# Side-chain replacements in a minibinder against a CinA C-terminal domain

The target was a CinA C-terminal domain-containing protein from a Planctomycetaceae bacterium.

Target sequence: MSLSQQAEIVARMLRETNTRVVFAESCTAGLASATLATQPGISEFHCGGVNVYRNATKSAYLDIAPETLKQFGAVSSQVTEAMALSVLEKTPEANIAGAITGFLGPGDEASQDGQYFLSFAQHPGELQKRNLVRVKTWACQCRLQGRIQRQQEVAEQVLVTLANTLSRPRDAD

Starting binder sequence: MKETEVVIGDPEPESEEELTEFFENHPNHEILFRLAMRYAKKNEKDLSEDEKLALRAIKKARKRRKKRR

Computed backbone of the complex, before any changes:
């Protein structure tokens, strides 16, 4: 499924669930947010986001502690989770926040090449019974090679995971 | 994909002490606490028993972390 087709699905689901999303992107550099923004009528549900490509911008824009970045590295479940939580906290109108870090490569560390992390943090908003925050984080590996192909693959996975989160909340069963 | 989940207010039964230790040792405990306080305050009359337990646990965890300084 193409990025464009996935964005159409997400846009429909955001509207159907009356959900507002915000993004914190590192390696995708705004590609997930920009792809979603192509959809007609999305401005009611797309809260925007931040591109925090460097550790300094993660700290400056999202208040990610330098100690956390030093301890876990930028491409980690801990930092990605912190990015999703922070951008959610800073965006009161948003119901859900998505964050992404990863090594698109080619990198010097073969064991980390193509590793990425996704995190989605949400609070119940007006339409849900839950009154507190929920966050999930995934450790993932790129299937494709090539930096451009991986960036597109990862951005697509952000949108796929957002769609799955919207269709299957914890209470879906 | 391998997932890790943090759910505040999930109805799953857990002892208050186990949940307190989970939050106390969580690398993102501070922001989880701030978000929990914000949303608990907005919905204080509608909190379930599981949500109240989670809220007590994260408050206790924060106190324990402050003492560890």
């Amino acid at each position: 499924m193409s990025l464009s087709q996935q964005a159409e699905i997400v846009a429909r689901m955001l509207r159907e669930t009356n959900t507002r999303v915000v993004f914190a992107e590192s390696c995708t550099a705004g590609l997930a947010s920009a792809t979603l923004a192509t959809q007609p009528g999305i401005s009611e549900f797309h809260c925007g986001g931040v591109n925090v490509y460097r550790n300094a911008t993660k700290s400056a824009y999202l208040d990610i502690a330098p100690e956390t970045l030093k301890q876990f590295g930028a491409v980690s479940s801990q930092v990605t989770e912190a990015m999703a939580l922070s951008v959610l906290e800073k965006t009161p109108e948003a119901n859900i926040a998505g964050a992404i870090t990863g090594f698109l490569g080619p990198g010097d560390e073969a064991s980390q090449d193509g590793q990425y992390f996704l995190s989605f943090a949400q609070h119940p908003g007006e339409l849900q019974k839950r009154n507190l925050v929920r966050v999930k984080t995934w450790a993932c590996q790129c299937r494709l090679q090539g930096r451009i192909q991986r960036q597109q693959e990862v951005a697509e996975q952000v949108l796929v995971t957002l769609a799955n989160t919207l269709s299957r909340p914890r209470d879906a069963d | 994909m391998k997932e890790t989940e943090v759910v505040i207010g999930d109805p799953e039964p857990e002892s208050e002490e186990e949940l307190t230790e989970f939050f106390e040792n969580h690398p993102n405990h501070e922001i989880l606490f701030r978000l929990a306080m914000r949303y608990a305050k907005k919905n204080e009359k509608d909190l379930s028993e599981d949500e109240k337990l989670a809220l007590r646990a994260i408050k206790k965890a924060r106190k324990r972390r402050k003492k560890r300084r």

Every structure and every verdict on binding here was computed, not measured.

Round 1. Leu35→Met, in the binder's second helix, was predicted to impair binding. Leucine had rested against the target's Leu85, Glu89 and Val133, and methionine kept these partners while also reaching Leu88. Nearby, binder Arg38 exchanged a hydrogen bond to the backbone of target Glu89 for a salt bridge with that residue. The longer, more flexible side chain may have fitted less well despite its added reach. The starting design remained the baseline.

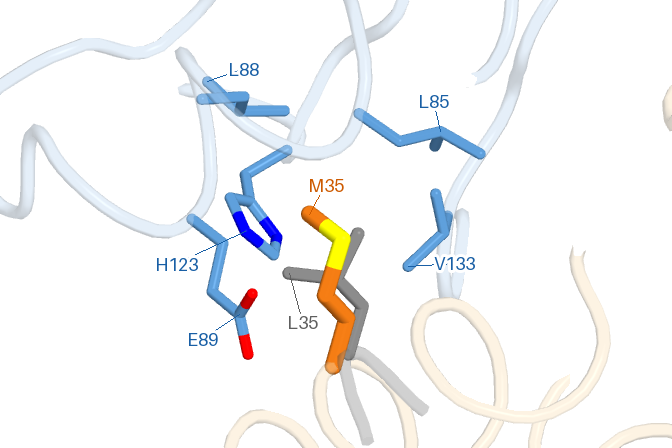
Leu35→Met beside target Leu85, Leu88, Glu89 and Val133, with the old side chain in gray, the new one in orange and target residues in blue. Only one of the repeated predictions is pictured each time, with dashes for its possible hydrogen bonds; the text counts only contacts that most of the models share.

Round 2. Asp10→Gly and Leu35→Val together gave a better predicted binder. Asp10, in a loop, had formed a salt bridge with target Arg134, whereas glycine only grazed target Asn131. Valine stayed against target Glu89 and Val133 but drew back from Leu85, and binder Arg34 gained packing against Glu89. A compact side chain may have let the helix sit more comfortably, or glycine may have relaxed the loop, but the two effects could not be separated. Both replacements entered the baseline.

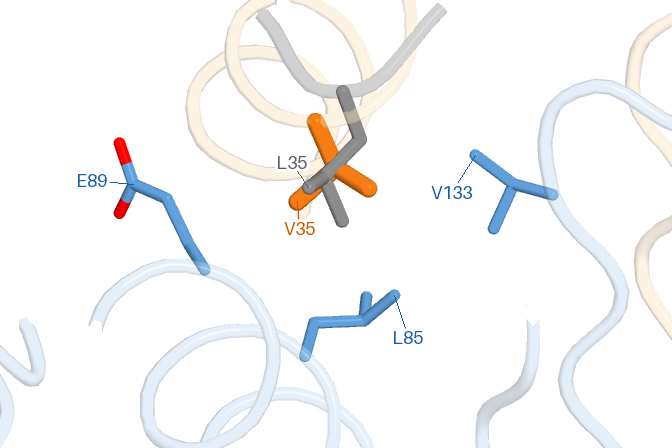
Leu35→Val with target Leu85, Glu89 and Val133.

Round 3. Asn28→Lys with Leu47→Trp was predicted to destabilize the complex severely. Asn28, in the loop before the second helix, had hydrogen-bonded to target Glu81 and the backbone of Gln78 while lying against Ala82. Binder Leu47 had only brushed target Leu132. The variant could not be placed reliably, so its contacts were unknown. Lysine may have been too long to reproduce the amide's bonds, or tryptophan too bulky for its loop. Neither was kept.

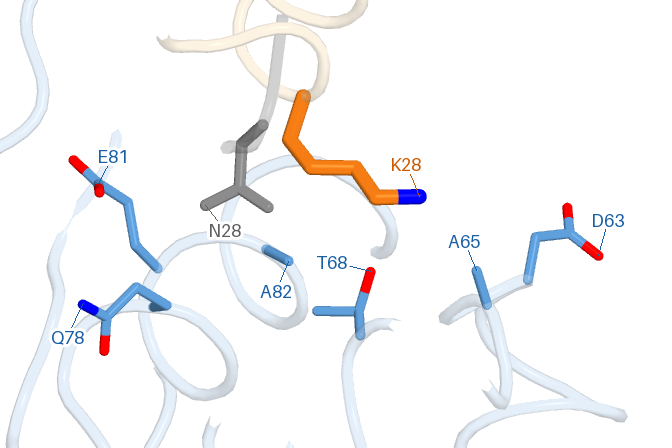
Asn28→Lys with target Gln78, Glu81 and Ala82.

Round 4. Glu51→Asp, in the third helix, was predicted to improve binding. Both acids lay against target Leu132, and with aspartate present, binder Val7 gained a contact with target Asn131. The replacement preserved the charge and removed one methylene group, which perhaps let this stretch of the target settle closer to the binder's strand. Asp51 was carried forward.

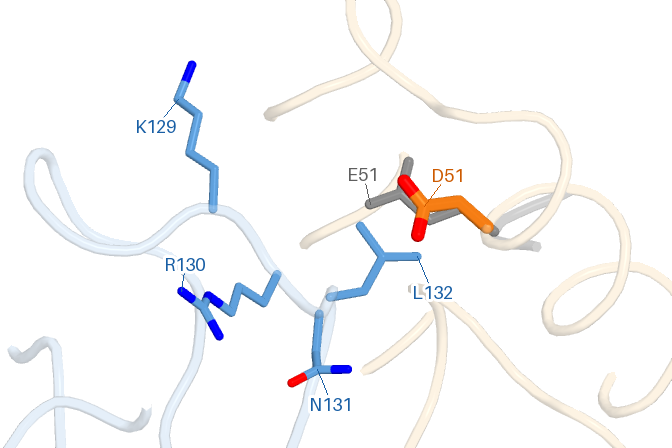
Glu51→Asp near target Lys129, Arg130, Asn131 and Leu132.

Round 5. Ile8→Val, in the binder's strand, left predicted binding essentially unchanged. Either residue formed main-chain hydrogen bonds with target Leu132 and Val133 and leaned on Val133. Both are β-branched and well suited to a strand, and the extra carbon of isoleucine apparently added little. The baseline retained Ile8.

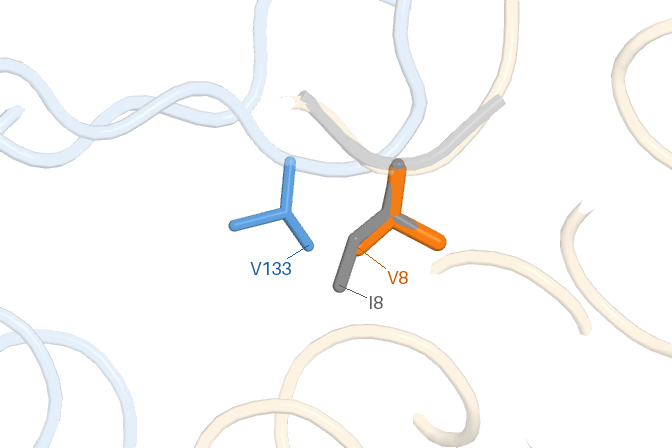
Ile8→Val against target Val133.

Round 6. Lys2→Pro, Glu3→Ile and Pro13→Glu were jointly predicted to stabilize the complex. Lys2 had made a backbone hydrogen bond with target Ala139, while proline instead lay against Lys136 and Trp138. Glu3 had formed a salt bridge with target Lys136 and a hydrogen bond with Trp138. Isoleucine gave these up, nestled against Phe117, Trp138 and Ala139, and bonded through its backbone to Thr137. Binder Met1 lost its packing against target Trp138 and Cys140, and position 13 had no persistent target contact in either form. Nonpolar packing at the start of the strand plausibly outweighed the lost polar bonds, although no single replacement could be credited. All three joined the baseline.

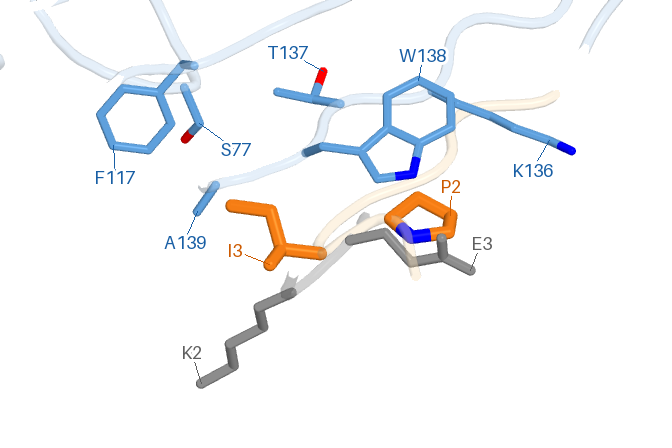
Glu3→Ile and Lys2→Pro with target Phe117, Lys136, Thr137, Trp138 and Ala139.

Round 7. Gly9→Ile, just past the binder's strand, produced a much poorer predicted binder. Glycine had lightly touched target Arg130, Asn131 and Leu132, and isoleucine only skimmed Arg130 and Asn131. The binder shifted on the target, bringing its Tyr39 and Ala54 against Leu132. Meanwhile binder Pro2 left target Lys136, and binder Ile3 lost both its contact with Phe117 and its backbone bond to Thr137. The loop probably needed glycine's small size or backbone freedom to keep the strand in place. Gly9 stayed.

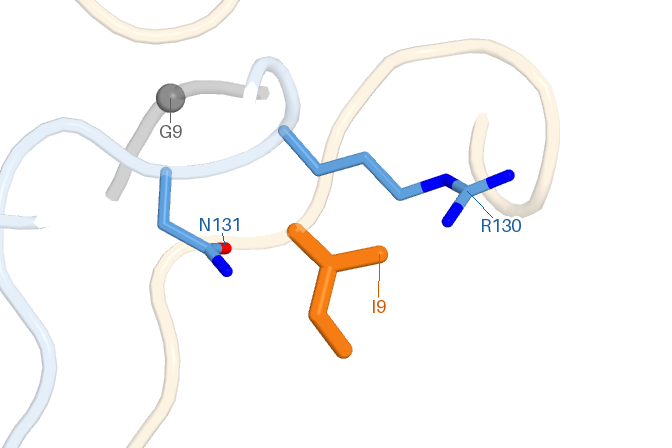
Gly9→Ile near target Arg130 and Asn131, with the old binder superimposed on the new pose.

Round 8. The combination of Pro27→Leu, Val35→Pro and Arg38→Gln was predicted to impair binding sharply. In the baseline, Pro27 had rested on target Phe72 and Gln78, Val35 on Leu85, Glu89 and Val133, and Arg38 on Glu89. No dependable binding arrangement emerged for the variant. Proline within the second helix was a likely culprit, since it lacks the amide hydrogen that helical bonding requires, but the other replacements could also have contributed. The baseline stood.

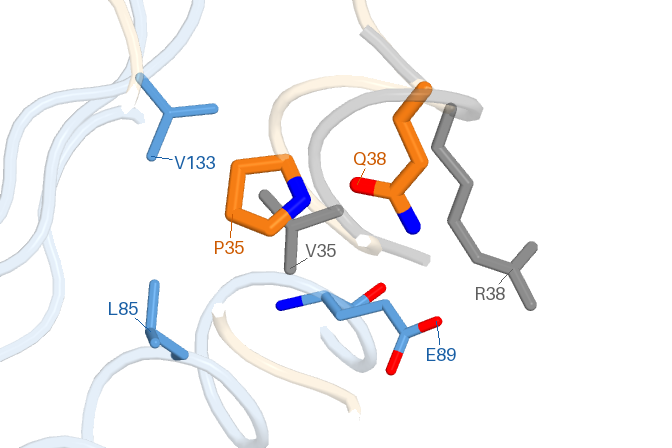
Val35→Pro and Arg38→Gln near target Leu85, Glu89 and Val133, with the variant superimposed on the earlier design's pose.

Round 9. Arg38→Ile, in the second helix, was predicted to stabilize the complex. Arginine had lain against target Glu89 without forming a salt bridge in this baseline, and isoleucine lay against the same residue. The contacts therefore did not explain the gain, though they suggested that a positive charge was unnecessary here even beside an acid. Ile38 was adopted.

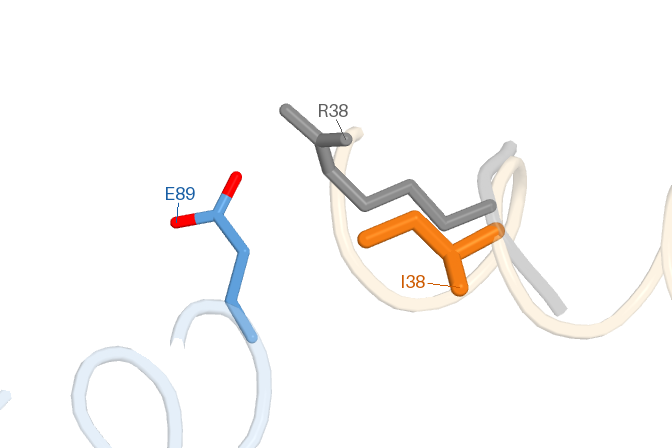
Arg38→Ile beside target Glu89.

Round 10. Met1→Ser, Thr4→Ser and Ile38→Lys together made no appreciable difference to predicted binding. Position 1 only grazed target Trp138 before and after, and position 4 kept its main-chain bond with Thr137. Lysine preserved the packing against target Glu89 and added a hydrogen bond to its backbone, but the set showed no net benefit. None of the three was retained.

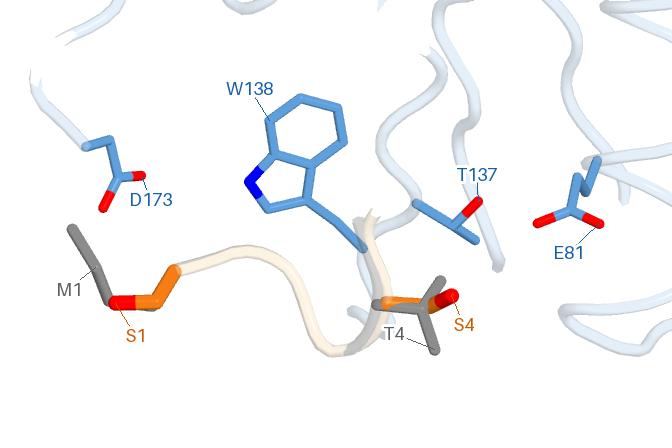
Thr4→Ser and Met1→Ser with target Glu81, Thr137 and Trp138.

Round 11. With Val6→Tyr and Gly9→Leu, the design became a far poorer predicted binder. Tyrosine kept valine's packing and backbone bond with target Val135 and also reached Glu81, forming a hydrogen bond. Leucine pressed against target Asn131, which glycine had scarcely touched. Binder Asn43 also engaged Asn131, and binder Tyr39 met target Val133. Along the strand, however, binder Pro2, Ile3 and Val7 lost their respective contacts with target Lys136, Phe117 and Asn131. The resemblance to round 7 pointed to bulk at position 9, without clearing tyrosine. Both replacements were discarded.

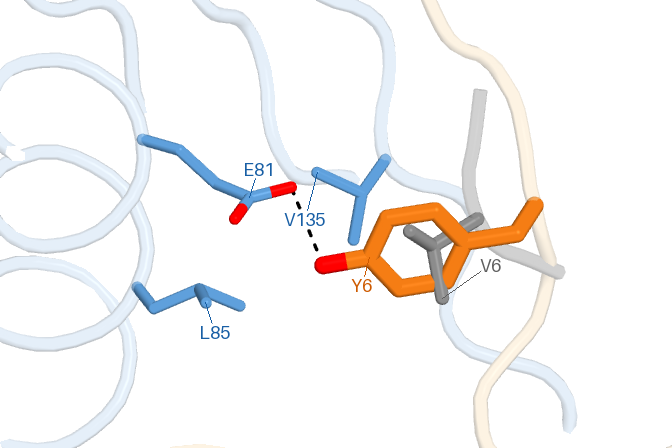
Val6→Tyr with target Glu81, Leu85 and Val135.

Round 12. Val6→Ile was predicted to be about neutral for binding. The strand kept its backbone bond to target Val135, although the side chain no longer packed against that residue, and binder Pro27 lost contact with target Gln78. Preserving the main-chain pairing may have mattered more than these side-chain details. The baseline kept Val6.

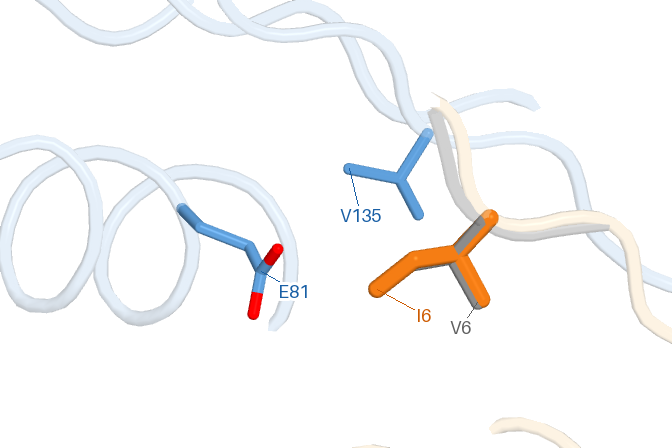
Val6→Ile near target Glu81 and Val135.

Round 13. Thr4→Ser, on its own, neither stabilized nor destabilized the predicted complex to any notable degree. Both residues hydrogen-bonded to target Thr137 through the backbone, an interaction that does not use threonine's methyl group. Thr4 remained in place.

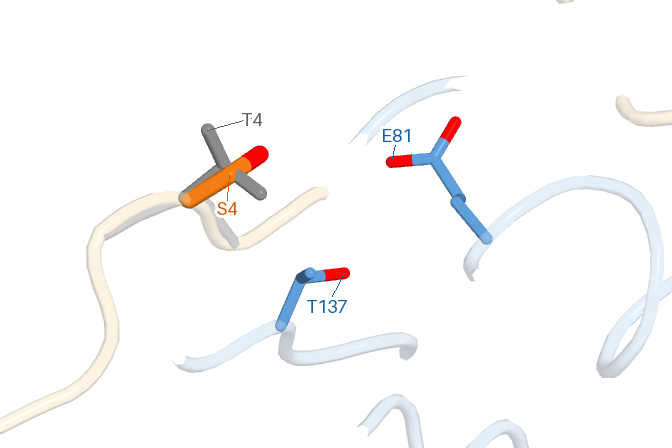
Thr4→Ser with target Glu81 and Thr137.

Round 14. Asp51→Leu was predicted to destabilize the complex greatly. Aspartate had sat against target Leu132, but leucine lost that contact and merely brushed Asn131. Binder Leu47 also left Leu132, Ile8 lost its backbone bond to it, and Val7 parted from Asn131. New packing of binder Glu5 against target Arg134, and of binder Tyr39 against Asn131 and Val133, did not compensate. Taken with round 4, this suggested a preference for a short acidic side chain, perhaps because target Lys129 and Arg130 lay nearby. Asp51 was kept.

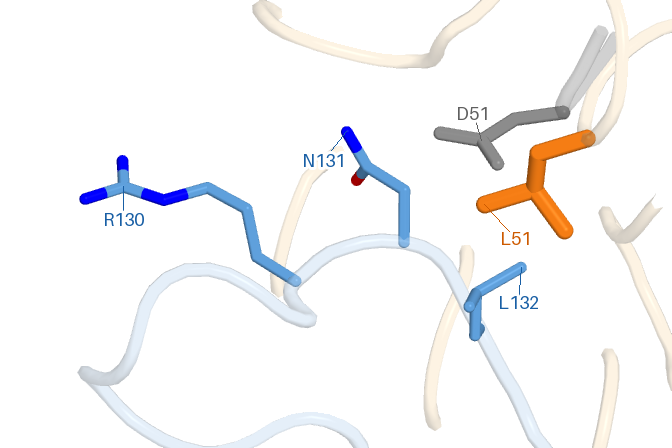
Asp51→Leu near target Arg130, Asn131 and Leu132.

Round 15. Met1→Ser alone yielded a predicted binder on a par with the baseline. Methionine and serine each made only glancing contact with target Trp138, so the terminal side chain probably contributed little. The baseline was unchanged.

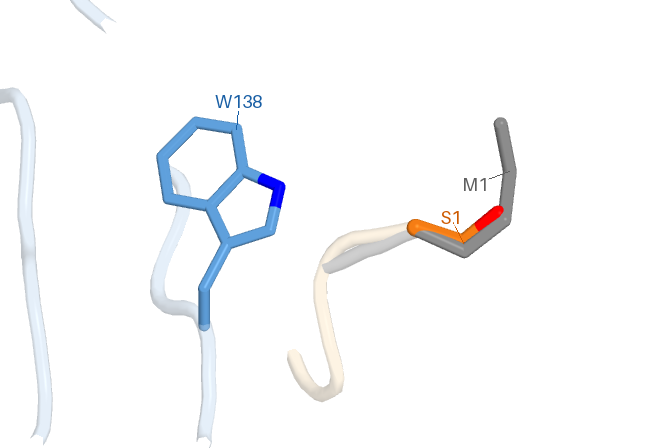
Met1→Ser beside target Trp138.

The best design was the baseline established in round 9, a far better predicted binder than the starting design, with a confidently modelled interface. It carried Lys2→Pro, Glu3→Ile, Asp10→Gly, Pro13→Glu, Leu35→Val, Arg38→Ile and Glu51→Asp.

Final binder sequence: MPITEVVIGGPEEESEEELTEFFENHPNHEILFRVAMIYAKKNEKDLSEDDKLALRAIKKARKRRKKRR

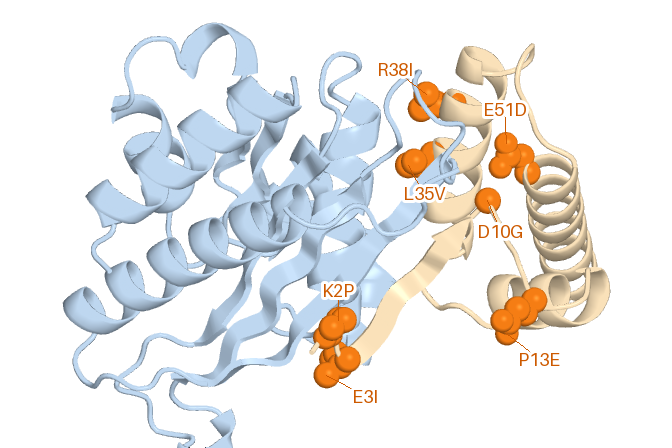
The whole final complex, with the target in pale blue, the binder in pale orange and side chains that differ from the start as orange spheres.

The predictions favored a binder strand paired through its backbone with the target from Leu132 to Thr137. Nonpolar Pro2 and Ile3, introduced together, covered the area around target Trp138, and binder Glu5 formed a salt bridge with target Arg134. Valine and isoleucine served about equally at binder positions 6 and 8, and serine was tolerated at positions 1 and 4.

On the target's helical surface, the favored design placed Pro27 against Phe72 and Gln78, the short amide of Asn28 by Gln78 and Glu81, and hydrophobic Ile31, Leu32 and Val35 over Leu85. Binder Arg34 supplied the salt bridge to target Glu89, position 38 did better with isoleucine than arginine, and Tyr39 hydrogen-bonded to target His123. Near target Asn131 and Leu132, the predictions favored glycine at binder position 9 and aspartate at 51. They argued against bulk at 9, leucine at 51 and methionine at 35. Proline in the second helix, Lys28 and Trp47 were also suspect, although each was tested only in combination.